The target was the nascent polypeptide-associated complex protein from Aeropyrum pernix.

Target sequence: MLPVNPRDLEKMMRRLGIKVEQLSADEARIVLGSGETMVFRSPTVIVMRAKGQPPMVYLVGDYTVEKPREETAAEITEEDVALVAEQAGVSMEEARKALEESGGDIAEAILRLKGEE

Starting minibinder: GPPSLKAYLYLFIALEDGKAALQRFPGPVKTKHKAPAPEYEGLSDEAKKALKAAMKEVGAKEAAATPFKIKYEEDGKEKEATLYLFIVYKDDDD

In silico complex, binder last:
Amino acid sequence: MLPVNPRDLEKMMRRLGIKVEQLSADEARIVLGSGETMVFRSPTVIVMRAKGQPPMVYLVGDYTVEKPREETAAEITEEDVALVAEQAGVSMEEARKALEESGGDIAEAILRLKGEE
Amino acid sequence: GPPSLKAYLYLFIALEDGKAALQRFPGPVKTKHKAPAPEYEGLSDEAKKALKAAMKEVGAKEAAATPFKIKYEEDGKEKEATLYLFIVYKDDDD
Repeated sequence: MLPVNPRDLEKMMRRLGIKVEQLSADEARIVLGSGETMVFRSPTVIVMRAKGQPPMVYLVGDYTVEKPREETAAEITEEDVALVAEQAGVSMEEARKALEESGGDIAEAILRLKGEE
Repeated sequence: GPPSLKAYLYLFIALEDGKAALQRFPGPVKTKHKAPAPEYEGLSDEAKKALKAAMKEVGAKEAAATPFKIKYEEDGKEKEATLYLFIVYKDDDD
């Protein structure tokens, strides 16, 4: 009854019309409806296929959750802020705000600051 | 940090006629986290026995189980089989 050798399992899987595959992956990412991303490093991946049904995928392994990044704050460095402040003739705080509003685009931030006087 | 674990994966298949098979996937998978314990009330007696056998085979104290049902036709009748993906955990210590 329990357990059986691999040949018996293969015969049973053919009888049921299923295929089960184990894959190794370097990384897997699941982008959730919330905007968060589950990041698996080196997970084991089990793919199960059955006739007349959508395939199913199981991810097994540790994951971390990456929160969605603010679109305006991602890539802004203190060097970027200093450049904008110098070129636009404004404080570091004003330059940082302009950069955040410009999505990190230095040229756009400078133009905004200069156009506002 | 949390202690490392070895996770062993098993496929268990149970048919309506009482035939069953249990086989371990290649592994183990190293992990620092465990899935929650299964809701044992939802496992059939046969699945519980198979899960205990998998745990005994690797010396595991904790496990998880995920069911999957497949419909198939045999002898002109629609039948159902239940598959489980078992995960059993062993400490990755000496």

All structures, and every judgment of whether binding rose, fell or held, were computed rather than measured.

The first variant was D17L+T66L+Y72N+E74Q. Binder D17 and E74 had formed salt bridges with target R15, while T66 touched target Y58 and Y72 touched target L16. Predicted affinity was lower than for the starting baseline. The binder could not be placed reliably, so blaming the removed charges or ring would be a guess.

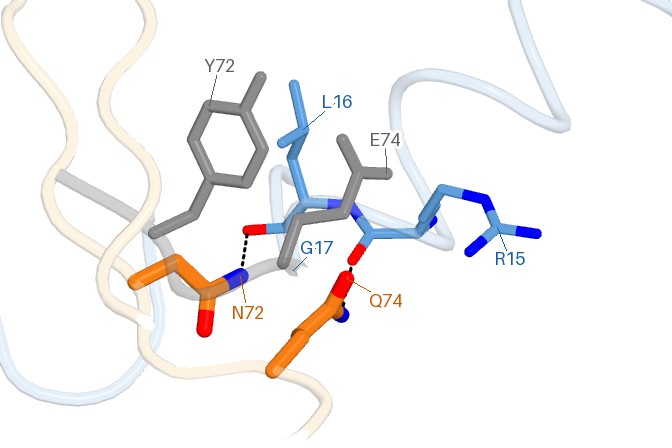
Y72N+E74Q near target R15 and L16, with old side chains gray, new ones orange and target residues blue. Here and below, any dashes link polar atoms that lie close in one sampled model; the discussion ignores those that don't recur across predictions.

L15D+I70V changed a leucine lying against target R15 and L16 and an isoleucine against target I18 and A50. The pair was predicted to stabilize the complex and became the baseline. D15 touched target M12 and took over D17's salt bridge to target R15, while V70 kept the isoleucine's partners. Charge pairing may have helped, but neither substitution was isolated.

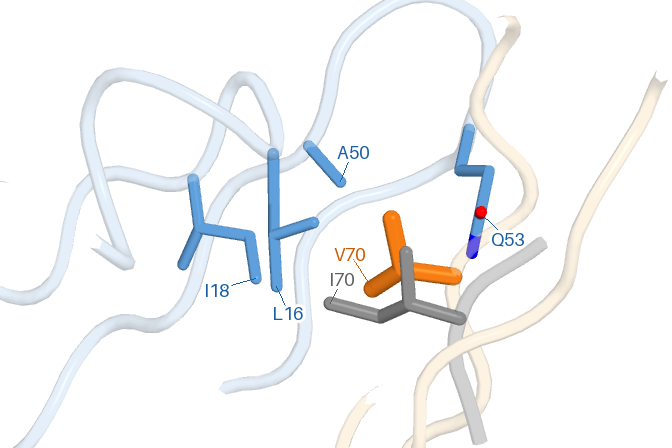
I70V beside target I18 and A50.

F68A removed a ring resting against target M48, A50 and M56. Predicted affinity was lower. Of those partners, alanine reached only M56, suggesting that a methyl group covered too little of this hydrophobic patch.

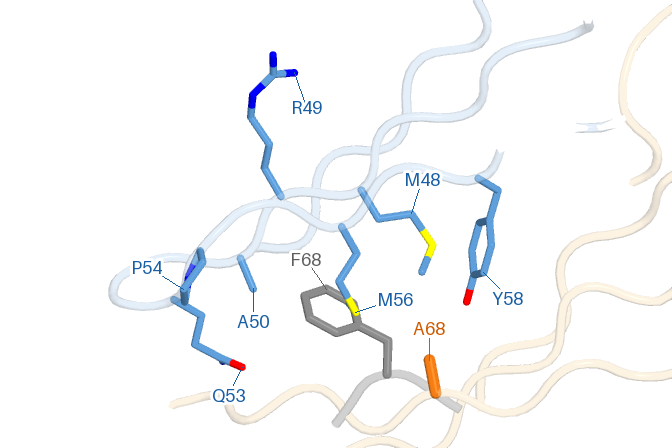
F68A with target M48, A50 and M56.

Q23W enlarged a second-strand residue touching target P6 and L9. Predicted affinity was essentially unchanged, and the baseline stayed. Tryptophan met the same partners, so its extra surface apparently brought no net benefit.

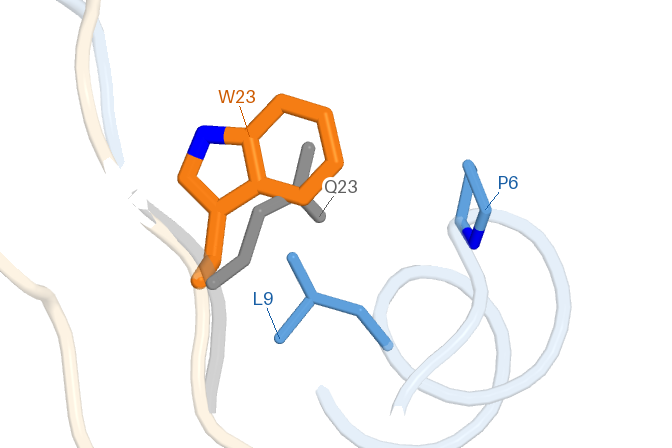
Q23W beside target P6 and L9.

D15P+F68R replaced the aspartate contacting target M12 and R15 and the ring covering target M48, A50 and M56. The complex was predicted to be about as stable as before, and neither was kept. P15 touched target L16, while R68 retained target M56 and hydrogen-bonded to the target backbone at M48 and P54. The substitutions could have been neutral or could have cancelled each other.

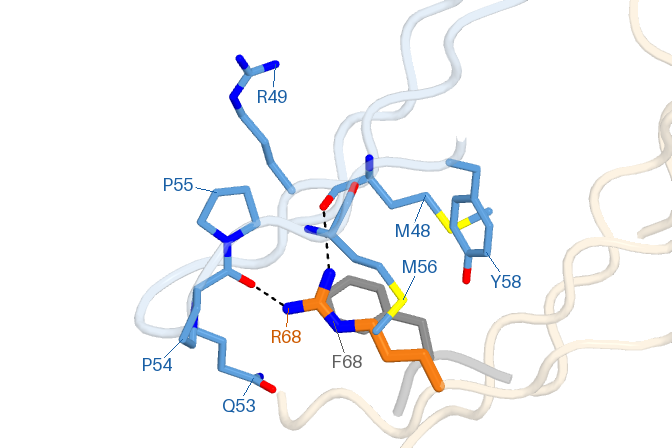
F68R near target M48, P54 and M56.

In Q23I+Y72E, the old glutamine had touched target P6 and L9, and the tyrosine target L16. Predicted affinity was far lower. No dependable binding geometry emerged. Both Y72 replacements had put a smaller polar group where a ring met leucine, a plausible cost, though neither was tested alone.

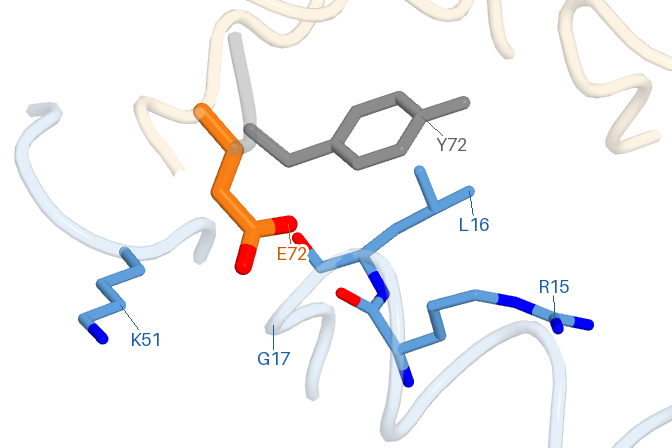
Y72E near target R15, L16 and K51.

Next, D15P alone removed the first-strand aspartate that touched target M12 and paired with target R15. It was predicted to stabilize the complex and joined the baseline. Proline lay against target M12 and L16, and binder D17 gained a backbone hydrogen bond with target R15. Its nonpolar, rigid ring may have suited those helix residues and positioned the adjoining binder loop. This also implied that F68R had earlier offset the gain.

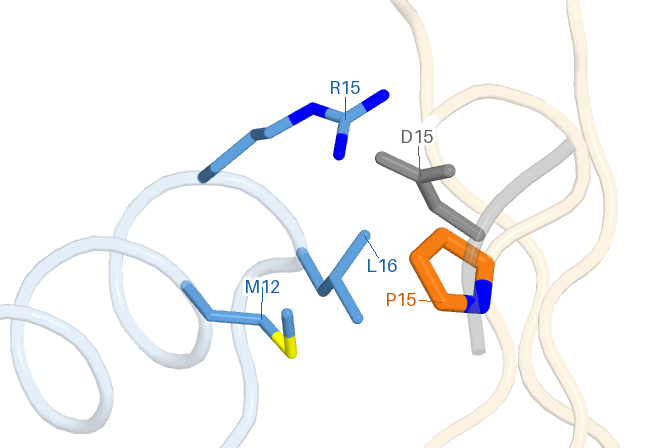
D15P with target M12, R15 and L16.

F68R+E73K changed the ring over target M48, A50 and M56, plus a glutamate without a lasting target contact. This was predicted to destabilize the complex. R68 again bonded to the target backbone, and K73 found no steady partner. The hydrogen bonds probably did not repay the lost hydrophobic packing, although the charge reversal at 73 could also have mattered.

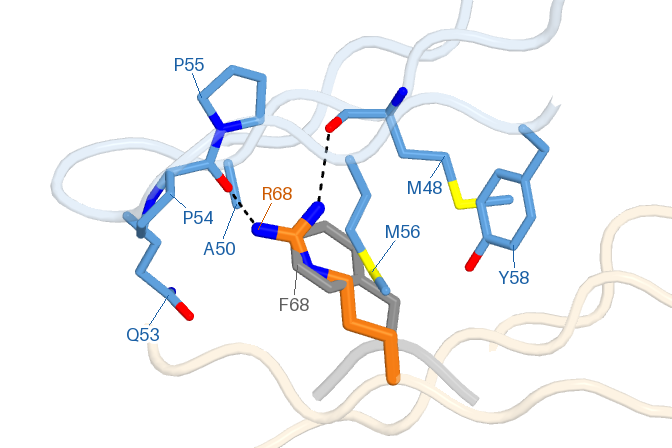
F68R with target M48, A50, P54 and M56.

A14E+K19E+Q23Y+F68R followed. Binder A14 had no persistent partner, K19 grazed target M12, Q23 touched target L9, and F68 covered its usual patch. Predicted affinity was higher, and all four entered the baseline. Y23 contacted target P6 and L9, neighboring L22 gained a backbone-to-backbone hydrogen bond with target V4, and R68 repeated its backbone bonds. The glutamates made little or no contact, but their charge may have complemented target R15. Given arginine's earlier showing, the gain plausibly came from its companions, though none could be singled out.

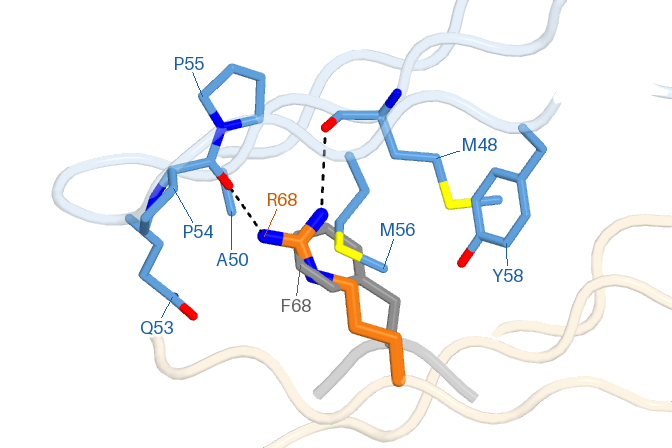
F68R among target M48, P54, M56 and Y58.

In E19K+G42K+K52E+I87T, the old E19 had brushed target M12, and the others lacked steady contacts. Predicted affinity held level, leaving the baseline in place. The new residues were equally peripheral, which probably explained the tolerance.

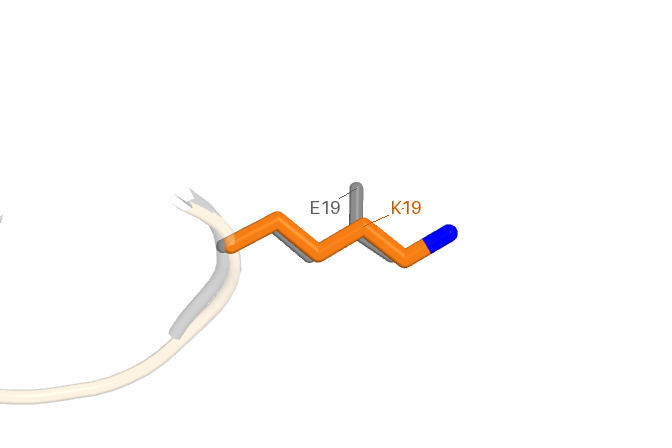
E19K, with no target residue close enough to draw.

L22F+H33N altered a leucine touching target M1 and P3 and backbone-bonded to target V4, and a loop histidine engaging target D62. No appreciable change in stability was predicted, and the pair was not adopted. F22 added target L2, and N33 added a hydrogen bond to target D62. Both preserved their backbone hydrogen bonds, which perhaps mattered more than side-chain identity.

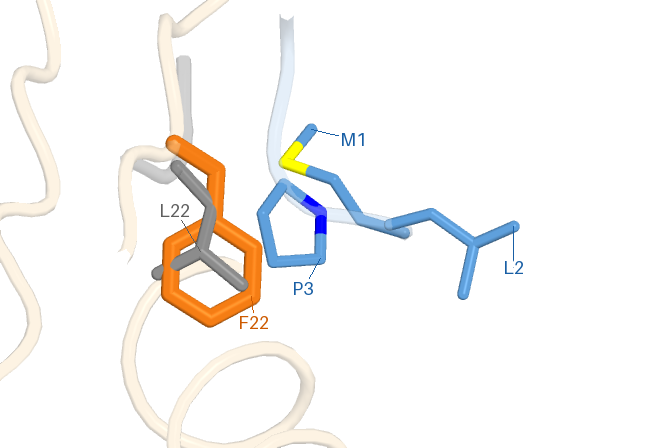
L22F beside target M1, L2 and P3.

Before L11Y+Y23S+R24A+F25Q, binder L11 had touched target V20; Y23, target P6 and L9; R24, target P3; and F25, target V20, Q22 and I46. The variant was predicted to destabilize the complex greatly. Y11 additionally reached target M48, but S23 kept only target L9, A24 disengaged, and Q25 merely skimmed the surface. Stripping large side chains from consecutive positions likely cost too much packing.

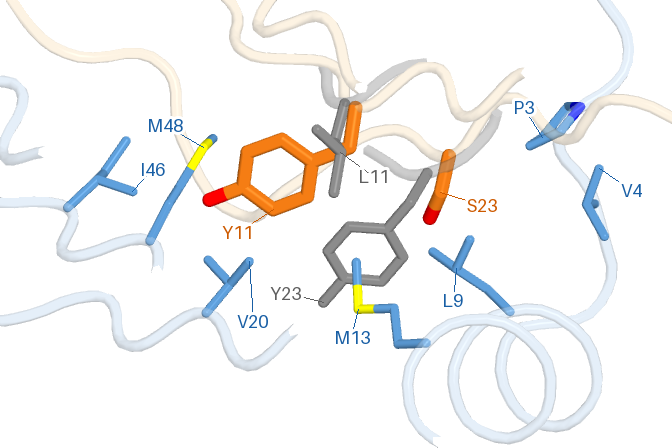
L11Y+Y23S with target L9, V20 and M48.

L9H+F25L changed the binder leucine against target I46 and V60 and the ring spanning target V20, Q22 and I46. Predicted affinity was much lower. H9 held no steady contact, L25 retained only target I46, and binder P26 lost its backbone hydrogen bond to target Q22. A more polar residue and a smaller one seemingly left this hydrophobic sheet surface poorly covered.

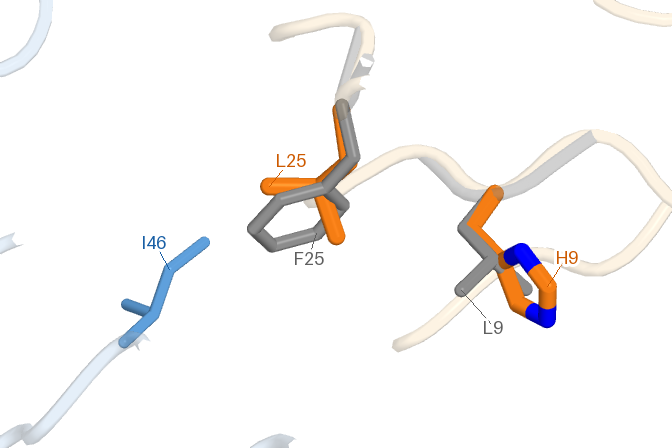
L9H+F25L near target I46, with the old binder laid onto the new pose.

Y23F+R68V replaced the tyrosine against target P6 and L9 and the arginine bonded to the backbone of target M48 and P54. The result was lower predicted affinity. F23 kept the tyrosine's partners, whereas V68 touched only target M56. The resemblance to F68A pointed toward the short side chain at 68, without excluding a role for the lost hydroxyl.

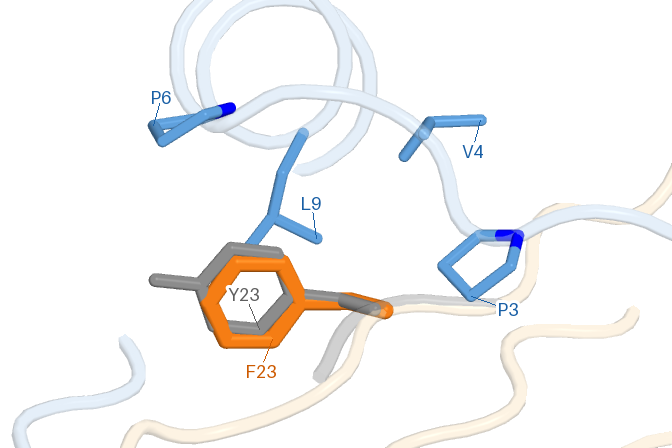
Y23F beside target P6 and L9.

In L9N+L11S+H33Y+L83V, binder L9 had touched target I46 and V60; L11, target V20; H33, target D62; and L83, target I18. Predicted affinity was slightly lower. N9 kept target I46, S11 grazed target V20, Y33 met target D62 and Y63, and V83 shifted to target M48. The new contacts may have partly compensated for thinner packing along the binder's first strand.

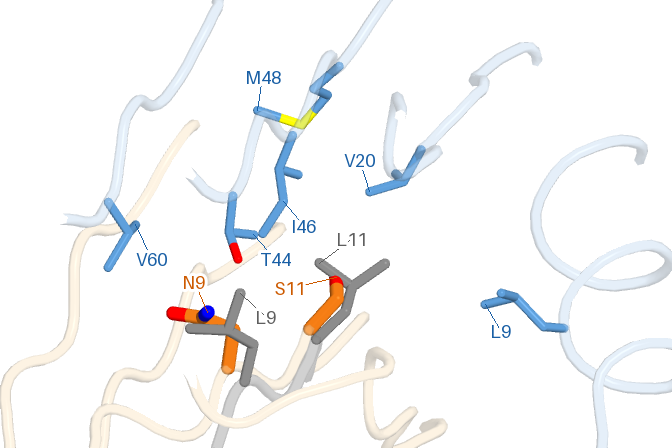
L9N+L11S with target V20, I46 and V60.

L22V+T31H+E57F+V70S spanned several sites. Binder L22 had engaged target M1, P3 and V4, T31 had hydrogen-bonded to target D62, E57 had touched target P3, and V70 had met target A50. Severe destabilization was predicted. The modelled arrangement was too uncertain for contacts to explain why.

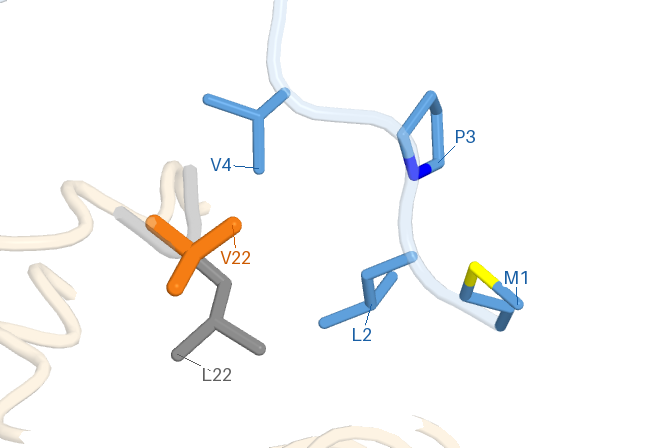
L22V near target M1, P3 and V4.

In P15L+E19K+Y40E+R68M, the old P15 had touched target M12, E19 had brushed it, Y40 had no steady partner, and R68 had bonded to the target backbone. Predicted affinity was far lower. L15 contacted target M12 and L16, and M68 target M48 and M56, but arginine's hydrogen bonds vanished, as did binder D17's backbone bond to target R15. K19 now sat near that same positive residue. Lost bonds and repulsion may have combined, although E19K had been tolerated in another setting.

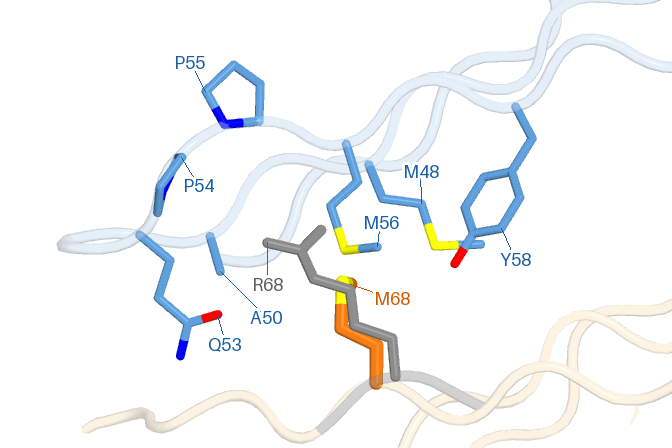
R68M with target M48, P54 and M56.

The best design was therefore the ninth variant, carrying A14E+L15P+K19E+Q23Y+F68R+I70V relative to the start, with far higher predicted affinity.

Final sequence: GPPSLKAYLYLFIEPEDGEAALYRFPGPVKTKHKAPAPEYEGLSDEAKKALKAAMKEVGAKEAAATPRKVKYEEDGKEKEATLYLFIVYKDDDD

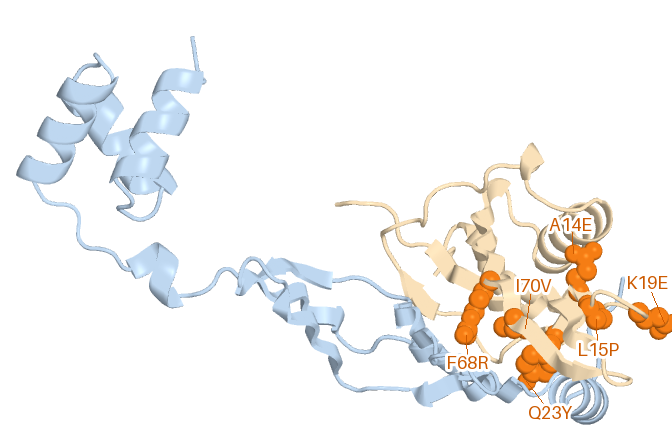
The whole final complex, with the target pale blue, the binder pale orange and side chains that differ from the start as orange spheres.

Overall, the predictions favored hydrophobic cover for the target's sheet, with binder L9, L11 and F25 over target V20, I46 and V60, and Y72 against target L16 on the helix, though this evidence came from combined substitutions. The clearest single gain was proline in place of aspartate at binder position 15, beside target M12. Position 68 suited a large side chain: phenylalanine for packing or, apparently less effectively, arginine for reaching the target backbone. Position 23 accommodated aromatic rings against target P6 and L9, while positions 22 and 33 tolerated replacements that preserved backbone bonds to target V4 and D62. The predictions disfavored short residues at 68, combinations that shrank hydrophobic contact residues or made them polar, especially those involving 25 or 72, and, more tentatively, positive charge close to target R15.